Substitutions in a nanobody designed against a protein tyrosine phosphatase

Target, a Flavobacteriaceae protein tyrosine phosphatase (possibly a single domain): MSEQPSKKEFYRLEDFGIKTILNFRRLKDDAKKAKGTQLQLEHLPLKAAEINEKDIITGLQIINTAQKPILIHCWHGSDRTGVMTAAYRIVFENWSKEDAIKEFRRPEFGYHEKWYPNLVDLLNDLDVTKIRDELGL

Starting nanobody: QVQLQESGGGLVEAGGSLRLSCLGSGLPLRLFITGWFRQAPGKEREFVASISRSDGSTNYADSVKGRFTISRDNAKNTVYLQMSSLKPEDTAVYYCAGVSFGQLLVWGQGTQVTVSS

Predicted starting complex, target first:
């Protein structure tokens, strides 16, 4: 399967009403295929095994300031996207860590916990008060 | 995996109405931006309408504004397209589509709408 949307798919995402795309892939961004759209393109390369709290803060700052609706993605897999979504639930939507991790673990999202158990550890260890202060919340 | 199933298509006279349904399975559609695209014979698939995953805000193509209404029933996990004042140029296969965090566009199989003069 293609690991990146086609140019036509980027136009369809824009038509869908998406304003910003945040891409977590290490090696490819969306710029070439999104050329011609009005999409706001953000790129935060992440390595699932090495994501730390600083990376979470950076991603959440991008989400906080971006024009919405925003799509966050890594195009193949849900580990990086899922942990950032869980962090968003905790920090912006006031979900408990327990509830956010429960969502992250839903089988439909495809989180590879056996390979990346560090991501749940990261969520449990987040200093939410510090993060909210850094984001001006 | 999320699956989308359209229904409600058919033959209708110009000026008539139809309601299309998009039933989701696998995940709640409120977690998705869900919408409708259509494809007339020999043409590219074009955007019709969408509804956001969180606040239910909607977006419409200019060609259907004021005539079509998109809505969501979370209890039935279904998104609707209410089509009114139908015109022959609305004739197309209508596709339900969805996008969520980390997932590509998911498509239904399509339902035919034919508007006769």
């Amino acid at each position: 399967m293609s690991e990146q949307p086609s140019k036509k798919e980027f136009y369809r995402l824009e038509d869908f009403g998406i304003k910003t795309i945040l891409n977590f892939r290490r090696l490819k961004d969306d710029a070439k295929k999104a050329k011609g759209t009005q999409l706001q393109l953000e790129h935060l390369p992440l390595k699932a095994a090495e994501i730390n709290e600083k990376d979470i803060i950076t991603g959440l700052q991008i989400i906080n300031t971006a024009q919405k609706p925003i799509l966050i993605h890594c195009w193949h897999g849900s580990d990086r996207t899922g942990v950032m979504t869980a962090a968003y639930r905790i920090v912006f939507e006031n979900w408990s860590k327990e509830d956010a991790i429960k969502e992250f673990r839903r089988p439909e999202f495809g989180y590879h916990e056996k390979w990346y158990p560090n991501l749940v550890d990261l969520l449990n260890d987040l200093d939410v008060t510090k993060i909210r202060d850094e984001l001006g919340l | 995996q999320v699956q989308l199933q359209e229904s409600g298509g058919g033959l209708v006279e110009a000026g008539g109405s139809l309601r299309l349904s998009c039933l989701g399975s696998g995940l709640p559609l409120r977690l998705f931006i869900t919408g409708w695209f259509r494809q007339a014979p020999g043409k590219e698939r074009e955007f019709v309408a969408s509804i956001s995953r969180s606040d239910g805000s909607t977006n419409y193509a200019d060609s259907v504004k004021g005539r079509f209404t998109i809505s969501r029933d979370n209890a039935k996990n279904t998104v609707y397209l209410q089509m009114s004042s139908l015109k022959p140029e609305d004739t197309a296969v209508y596709y339900c589509a969805g996008v969520s965090f980390g997932q590509l566009l998911v498509w239904g199989q399509g339902t035919q709408v034919t508007v006769s003069s």

The site was largely helical and hydrophobic. Target Phe16 lay among nanobody Ile33, Phe37, Phe47, Ser50, Ala97, Val99 and Phe105's precursor Leu105, while nanobody Phe101, in the CDR3 loop, rested against target Ile72 and Thr85. Residues are numbered sequentially along each chain rather than by an antibody scheme. All structures and binding effects were computed, and none was measured. Each variant was made from, and compared with, the best design so far.

The CDR1 substitution p.Leu31Ile left predicted binding about the same and was not kept. Leu31 had only grazed target Arg89 and Phe109, and isoleucine made no lasting contact, so little seemed at stake.

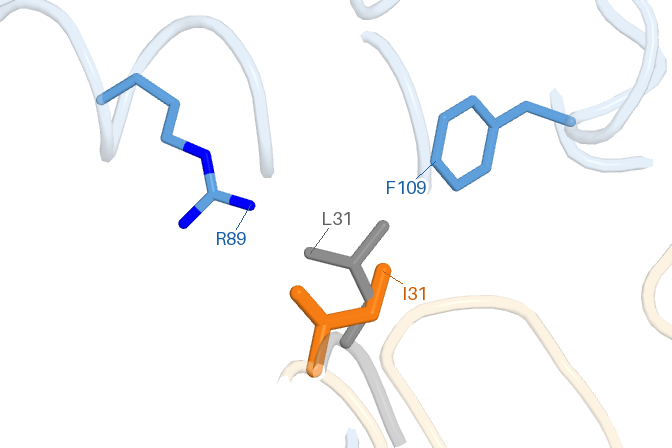
p.Leu31Ile near target Arg89 and Phe109, with the old side chain gray, the new one orange and target residues blue. Each close-up shows one of several predicted models, with close polar atoms joined by dashes; some don't hold up in repeat predictions, and the text doesn't count them.

A variant combining p.Ile33Val and p.Gly35Val was predicted to bind worse. Ile33 had packed against target Phe16 and Ile18, with Gly35 just reaching Phe16. The variant could not be placed reliably, so lost packing and crowding both remained possible causes.

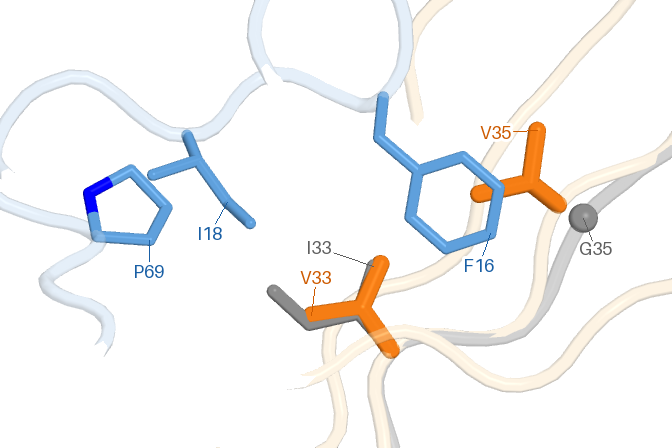
p.Ile33Val and p.Gly35Val, overlaid on the earlier pose, with target Phe16, Ile18 and Pro69.

Pairing p.Gly35Ser with p.Val99Ala also came out behind in the prediction, again without a dependable pose. Alanine may have been too short to replace Val99 against target Leu13, Phe16 and Leu71, although the serine could equally have been responsible.

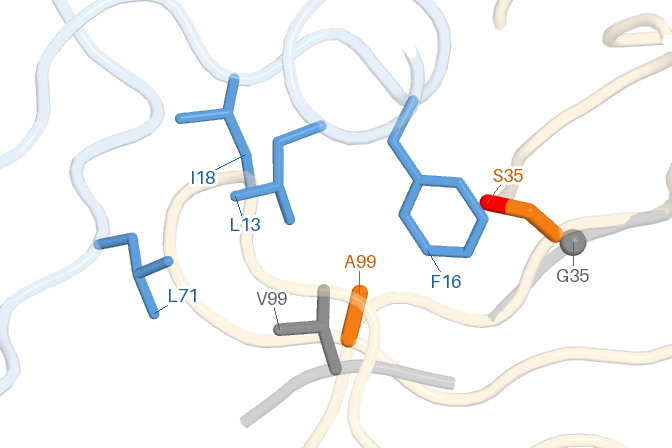
p.Gly35Ser and p.Val99Ala, overlaid on the earlier pose, with target Leu13, Phe16 and Leu71.

Together, p.Gly102Leu and p.Leu104Tyr made no appreciable difference to the prediction. Leu102 packed against target Phe109, whereas glycine had skimmed Ile72 and Thr81, and Tyr104 firmed up a marginal contact with target Ser2. The added bulk brought no net benefit, and neither substitution was retained.

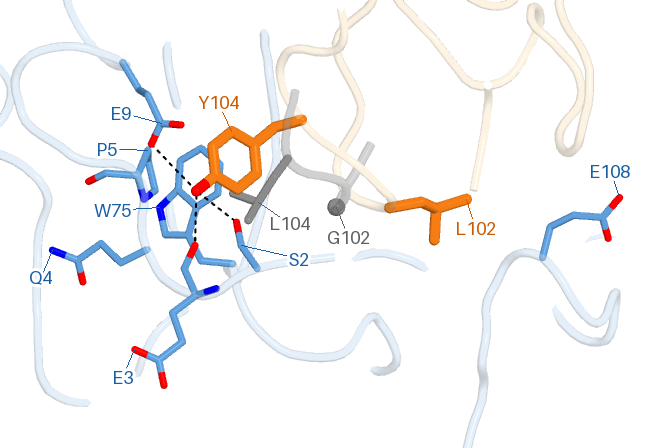
p.Gly102Leu and p.Leu104Tyr with target Ser2, Pro5 and Glu108.

The single substitution p.Gly102Ser was predicted to bind better and became the best design so far. Serine packed against target Ile72, which glycine had scarcely reached. Nanobody Phe101 gained contacts with target Ile63 and Ile70, and Val99 with target Ile18, although Ser50 lost a hydrogen bond to the target Phe16 backbone. Being less flexible than glycine, serine may have helped seat the loop.

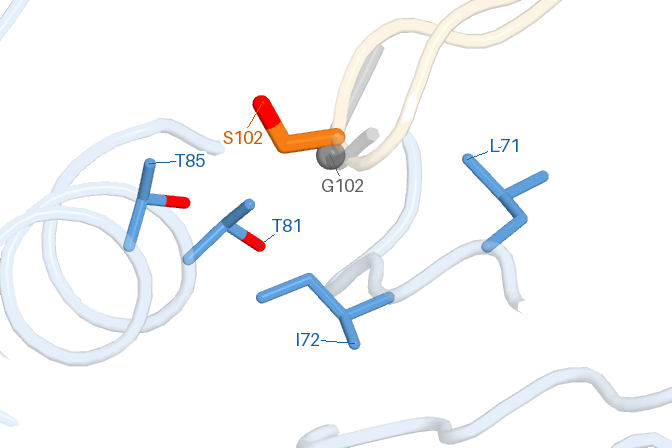
p.Gly102Ser, with the old binder overlaid on the new pose, near target Ile72, Thr81 and Thr85.

Adding p.Gln103Arg and p.Leu105Phe put the design ahead in the prediction, and both were carried forward. Arg103, like glutamine, only brushed target Leu71 and Phe109. Phe105 kept leucine's partners, target Arg12, Leu13 and Phe16, while Val99 lost target Leu71. The larger ring may have covered that patch more fully, but the contacts did not show which substitution helped.

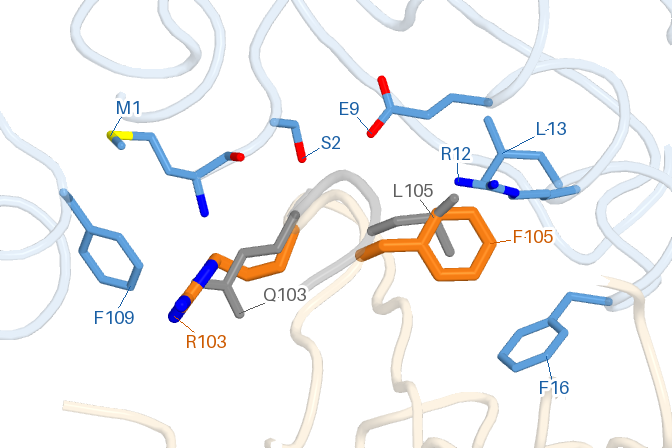
p.Gln103Arg and p.Leu105Phe with target Arg12, Leu13, Phe16 and Phe109.

With p.Ile33Arg, the nanobody was predicted to bind far worse. Ile33 had lain against target Phe16, Ile18 and Pro69, and the variant yielded no trustworthy pose. This version of the nanobody apparently could not accommodate a long, charged side chain there.

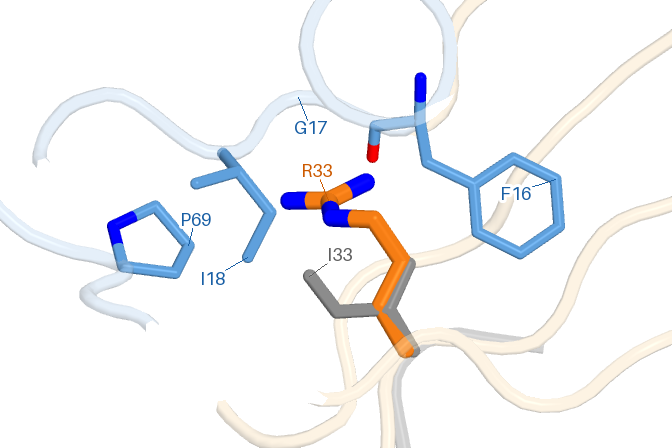
p.Ile33Arg, overlaid on the earlier pose, with target Phe16, Ile18 and Pro69.

The variant carrying p.Phe101Tyr fell far behind in the prediction. Phe101 had occupied a pocket of target Ile63, Ile70, Ile72, Thr85 and Tyr88, with a backbone-to-backbone hydrogen bond to Ile72. Tyrosine lost that bond and lay against target Thr81, Gly82, Thr85 and Phe109 instead. The pose shifted, and nanobody Ala97, Val99 and Trp107 each lost packing. The largely nonpolar pocket probably had neither room nor a partner for the hydroxyl.

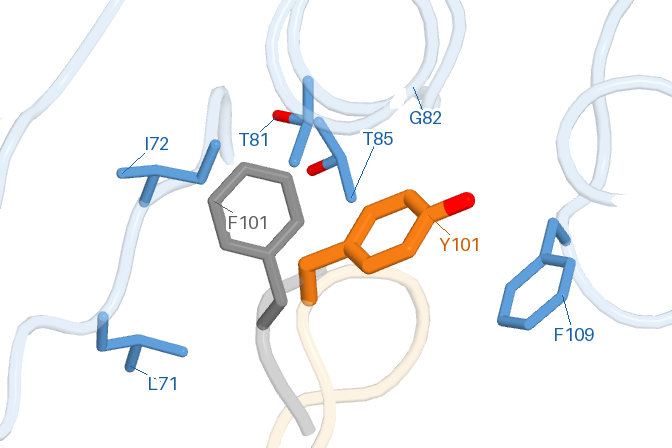
p.Phe101Tyr, with the old binder overlaid on the new pose, near target Ile72, Thr81, Thr85 and Phe109.

At the same position, p.Phe101Val was predicted to bind worse. Valine preserved the backbone hydrogen bond to target Ile72 but none of the packing, which suggested it was too short to fill the pocket.

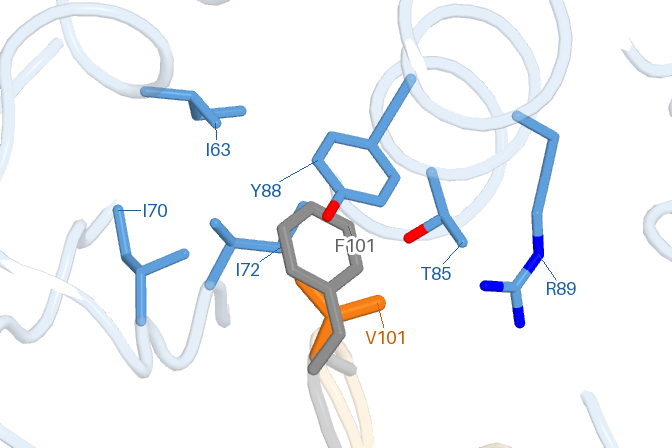
p.Phe101Val with target Ile63, Ile70, Ile72 and Tyr88.

The reversions p.Ser102Gly and p.Arg103Gln came out far behind in the prediction. Gly102 only skirted target Ser78, leaving serine's light contacts around Ile72, and Gln103 had no steady partner. Nanobody Phe101 lost target Ile63 and Ile70, and Val99 traded target Ile18 for Leu71. This undid packing that had arrived with Ser102, consistent with serine positioning the loop, although Arg103 may also have mattered.

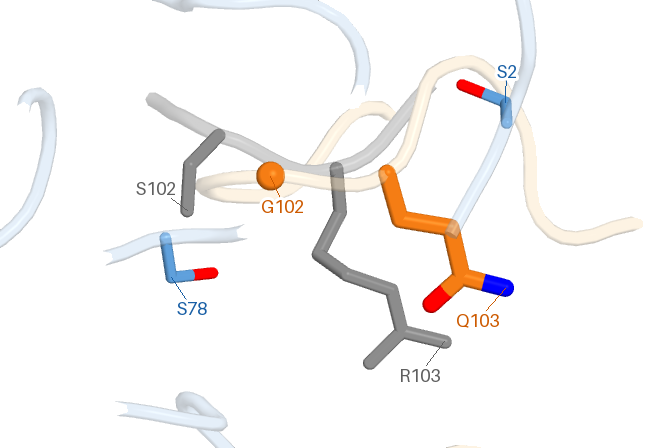
p.Ser102Gly and p.Arg103Gln, with the old binder overlaid on the new pose, near target Ser2 and Ser78.

Combining p.Ile33Arg with p.Arg103Gln gave a variant predicted to bind far worse, for which no reliable pose emerged. Arg33 alone had done the same, so removing the positive charge at position 103 offered no rescue.

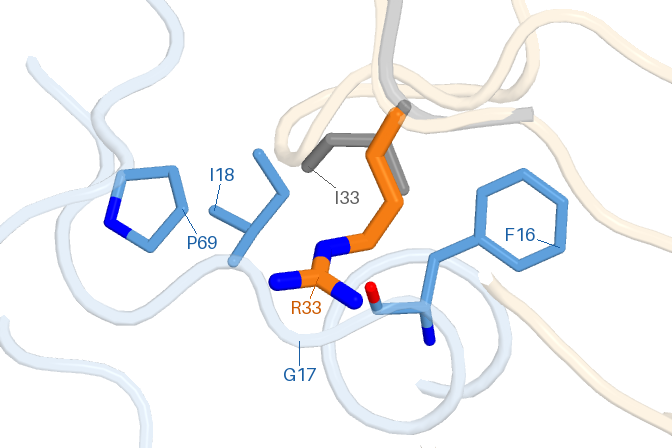
p.Ile33Arg from the double variant, overlaid on the earlier pose, with target Phe16, Ile18 and Pro69.

Introducing p.Gly35Glu and p.Gly98Arg left the nanobody far behind in the prediction. Both glycines had sat just within reach of target Phe16, and the variant could not be positioned with confidence. Large, charged side chains plausibly intruded on the space for that ring, although their effects were not separated.

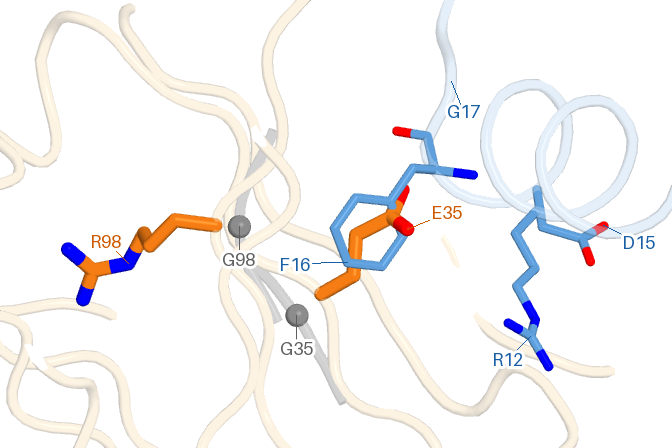
p.Gly35Glu and p.Gly98Arg, overlaid on the earlier pose, with target Arg12, Asp15 and Phe16.

A variant with p.Leu27Trp and p.Phe101Tyr was predicted to bind worse. Trp27 packed against target Glu108, whereas leucine had merely grazed Arg106. Tyr101 again left the pocket, settling by target Ser78, Thr81, Gly82 and Phe109. The pose moved, and nanobody Ile33 and Ala97 lost contacts, so the new CDR1 packing apparently could not make up for the vacated pocket.

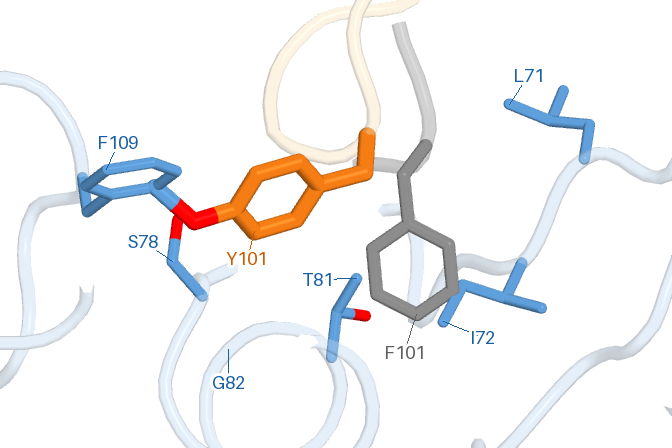
p.Phe101Tyr from the double variant, with the old binder overlaid on the new pose, near target Ser78, Thr81 and Phe109.

The pair p.Arg53His and p.Leu104Ile came out behind in the prediction. Neither residue at CDR2 position 53 touched the target consistently, and Ile104 kept leucine's packing against target Pro5 and Leu71. The contacts did not explain the loss.

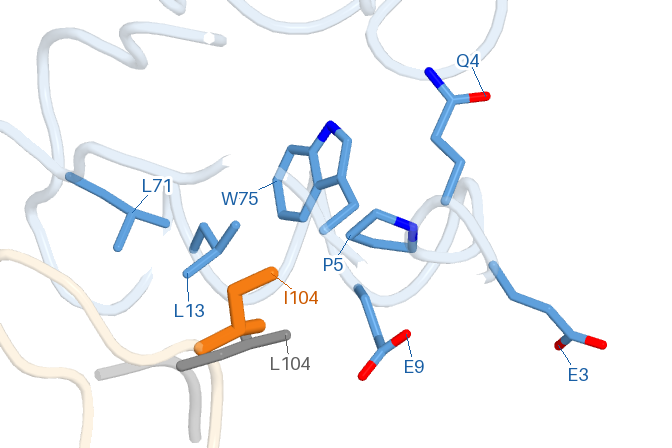
p.Leu104Ile with target Pro5, Leu13 and Leu71.

The variant with p.Phe32Tyr and p.Phe101Ile was predicted to bind better and became the best design so far. Position 32 had no stable target contact before or after. Ile101 kept the backbone hydrogen bond to target Ile72 and packed against Ile70, Ile72 and Tyr88, although contacts with Ile63 and Thr85 dropped out in this comparison, as did that of nanobody Trp107 with target Arg12. Isoleucine, longer than valine and free of tyrosine's hydroxyl, probably suited the pocket, but an indirect contribution from Tyr32 could not be excluded.

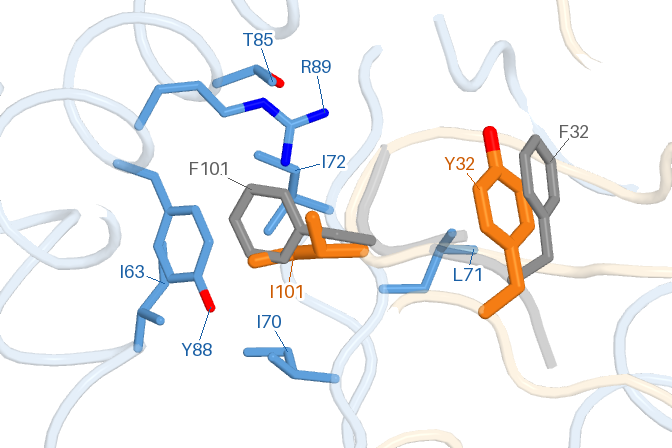
p.Phe32Tyr and p.Phe101Ile with target Ile63, Ile70, Ile72 and Tyr88.

Next, p.Ser102Glu was predicted to bind far worse. By this stage Ser102 packed against target Ile72 and Thr85, hydrogen-bonded to Thr85 and formed a backbone hydrogen bond with target Ser2. Glutamate lost all of these and lay against target Thr81 and Phe109. It was probably too long for serine's niche and costly to bury with its charge.

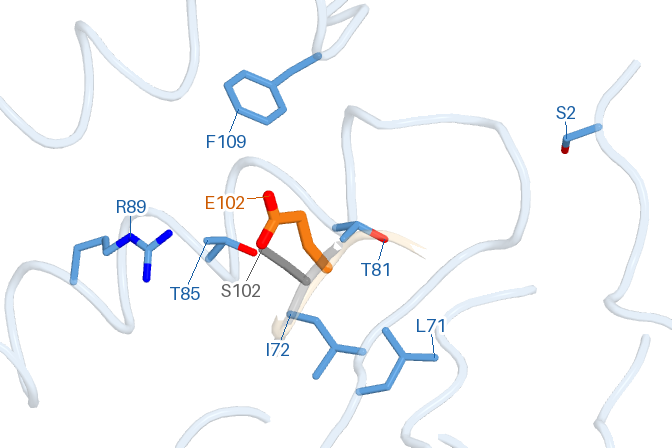
p.Ser102Glu with target Ser2, Ile72, Thr81, Thr85 and Phe109.

Applied to the design now carrying Tyr32 and Ile101, p.Ile33Arg came out ahead in the prediction and was kept. Arginine gave up isoleucine's contacts with target Ile18 and Pro69, but still packed against Phe16 and added a hydrogen bond to its backbone. Nanobody Arg103 also packed against target Phe109. The contrast with the earlier Arg33 variants suggested that Tyr32, Ile101 or both had allowed arginine to reach this partner.

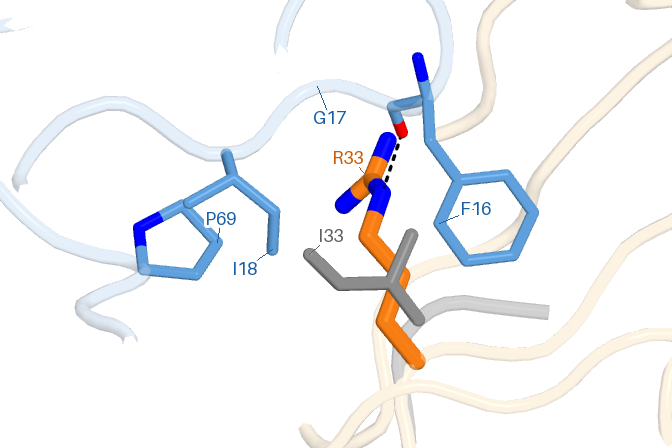
p.Ile33Arg with target Phe16, Gly17, Ile18 and Pro69.

The substitution p.Leu104Glu was predicted to bind worse. Leu104 had packed against target Ser2, Pro5, Glu9 and Leu13, with a backbone hydrogen bond to Ser2. Glutamate lost these contacts and brought its negative charge close to target Glu9, which probably repelled it. Neighboring Ser102 also lost its backbone bond to target Ser2.

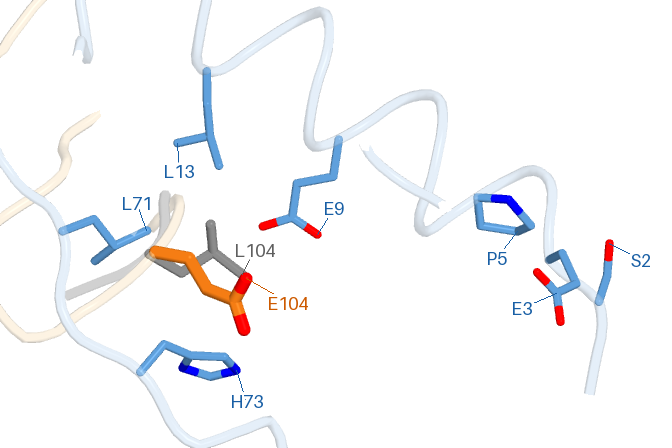
p.Leu104Glu with target Ser2, Pro5, Glu9 and Leu13.

The best design overall carried p.Phe32Tyr, p.Ile33Arg, p.Phe101Ile, p.Gly102Ser, p.Gln103Arg and p.Leu105Phe. It was predicted to bind far better than the starting nanobody, and its interface was modelled with confidence.

Final nanobody: QVQLQESGGGLVEAGGSLRLSCLGSGLPLRLYRTGWFRQAPGKEREFVASISRSDGSTNYADSVKGRFTISRDNAKNTVYLQMSSLKPEDTAVYYCAGVSISRLFVWGQGTQVTVSS

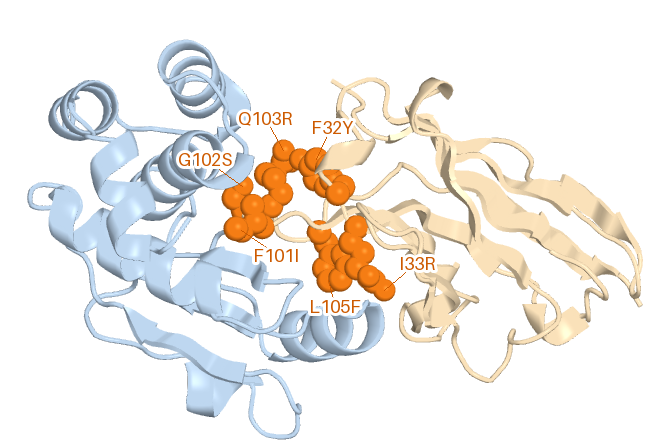
The final complex, with the target pale blue, the nanobody pale orange and side chains differing from the start as orange spheres.

The predictions favored enclosing target Phe16 with nonpolar side chains, here nanobody Phe37, Phe47, Ala97, Val99 and Phe105, while Arg33, Ser50 and Asn59 hydrogen-bonded to the target backbone at Phe16 or Asp15. Arg33 was favored only once Tyr32 and Ile101 were present. The target pocket of Ile63, Ile70, Ile72 and Tyr88 was best served by a sizeable hydrophobic residue at position 101, isoleucine or phenylalanine, with its backbone bonded to Ile72. Position 102 favored a small serine able to bond to target Thr85, and position 104 a leucine against the target's N-terminal segment. Nanobody Glu44 and Arg53 added salt bridges to target Lys8 and Glu93, though neither was tested alone. The predictions argued against tyrosine or valine at position 101, glutamate at 102 or 104, and, less directly, shortening Val99 or adding side chains to Gly35 and Gly98 beside target Phe16.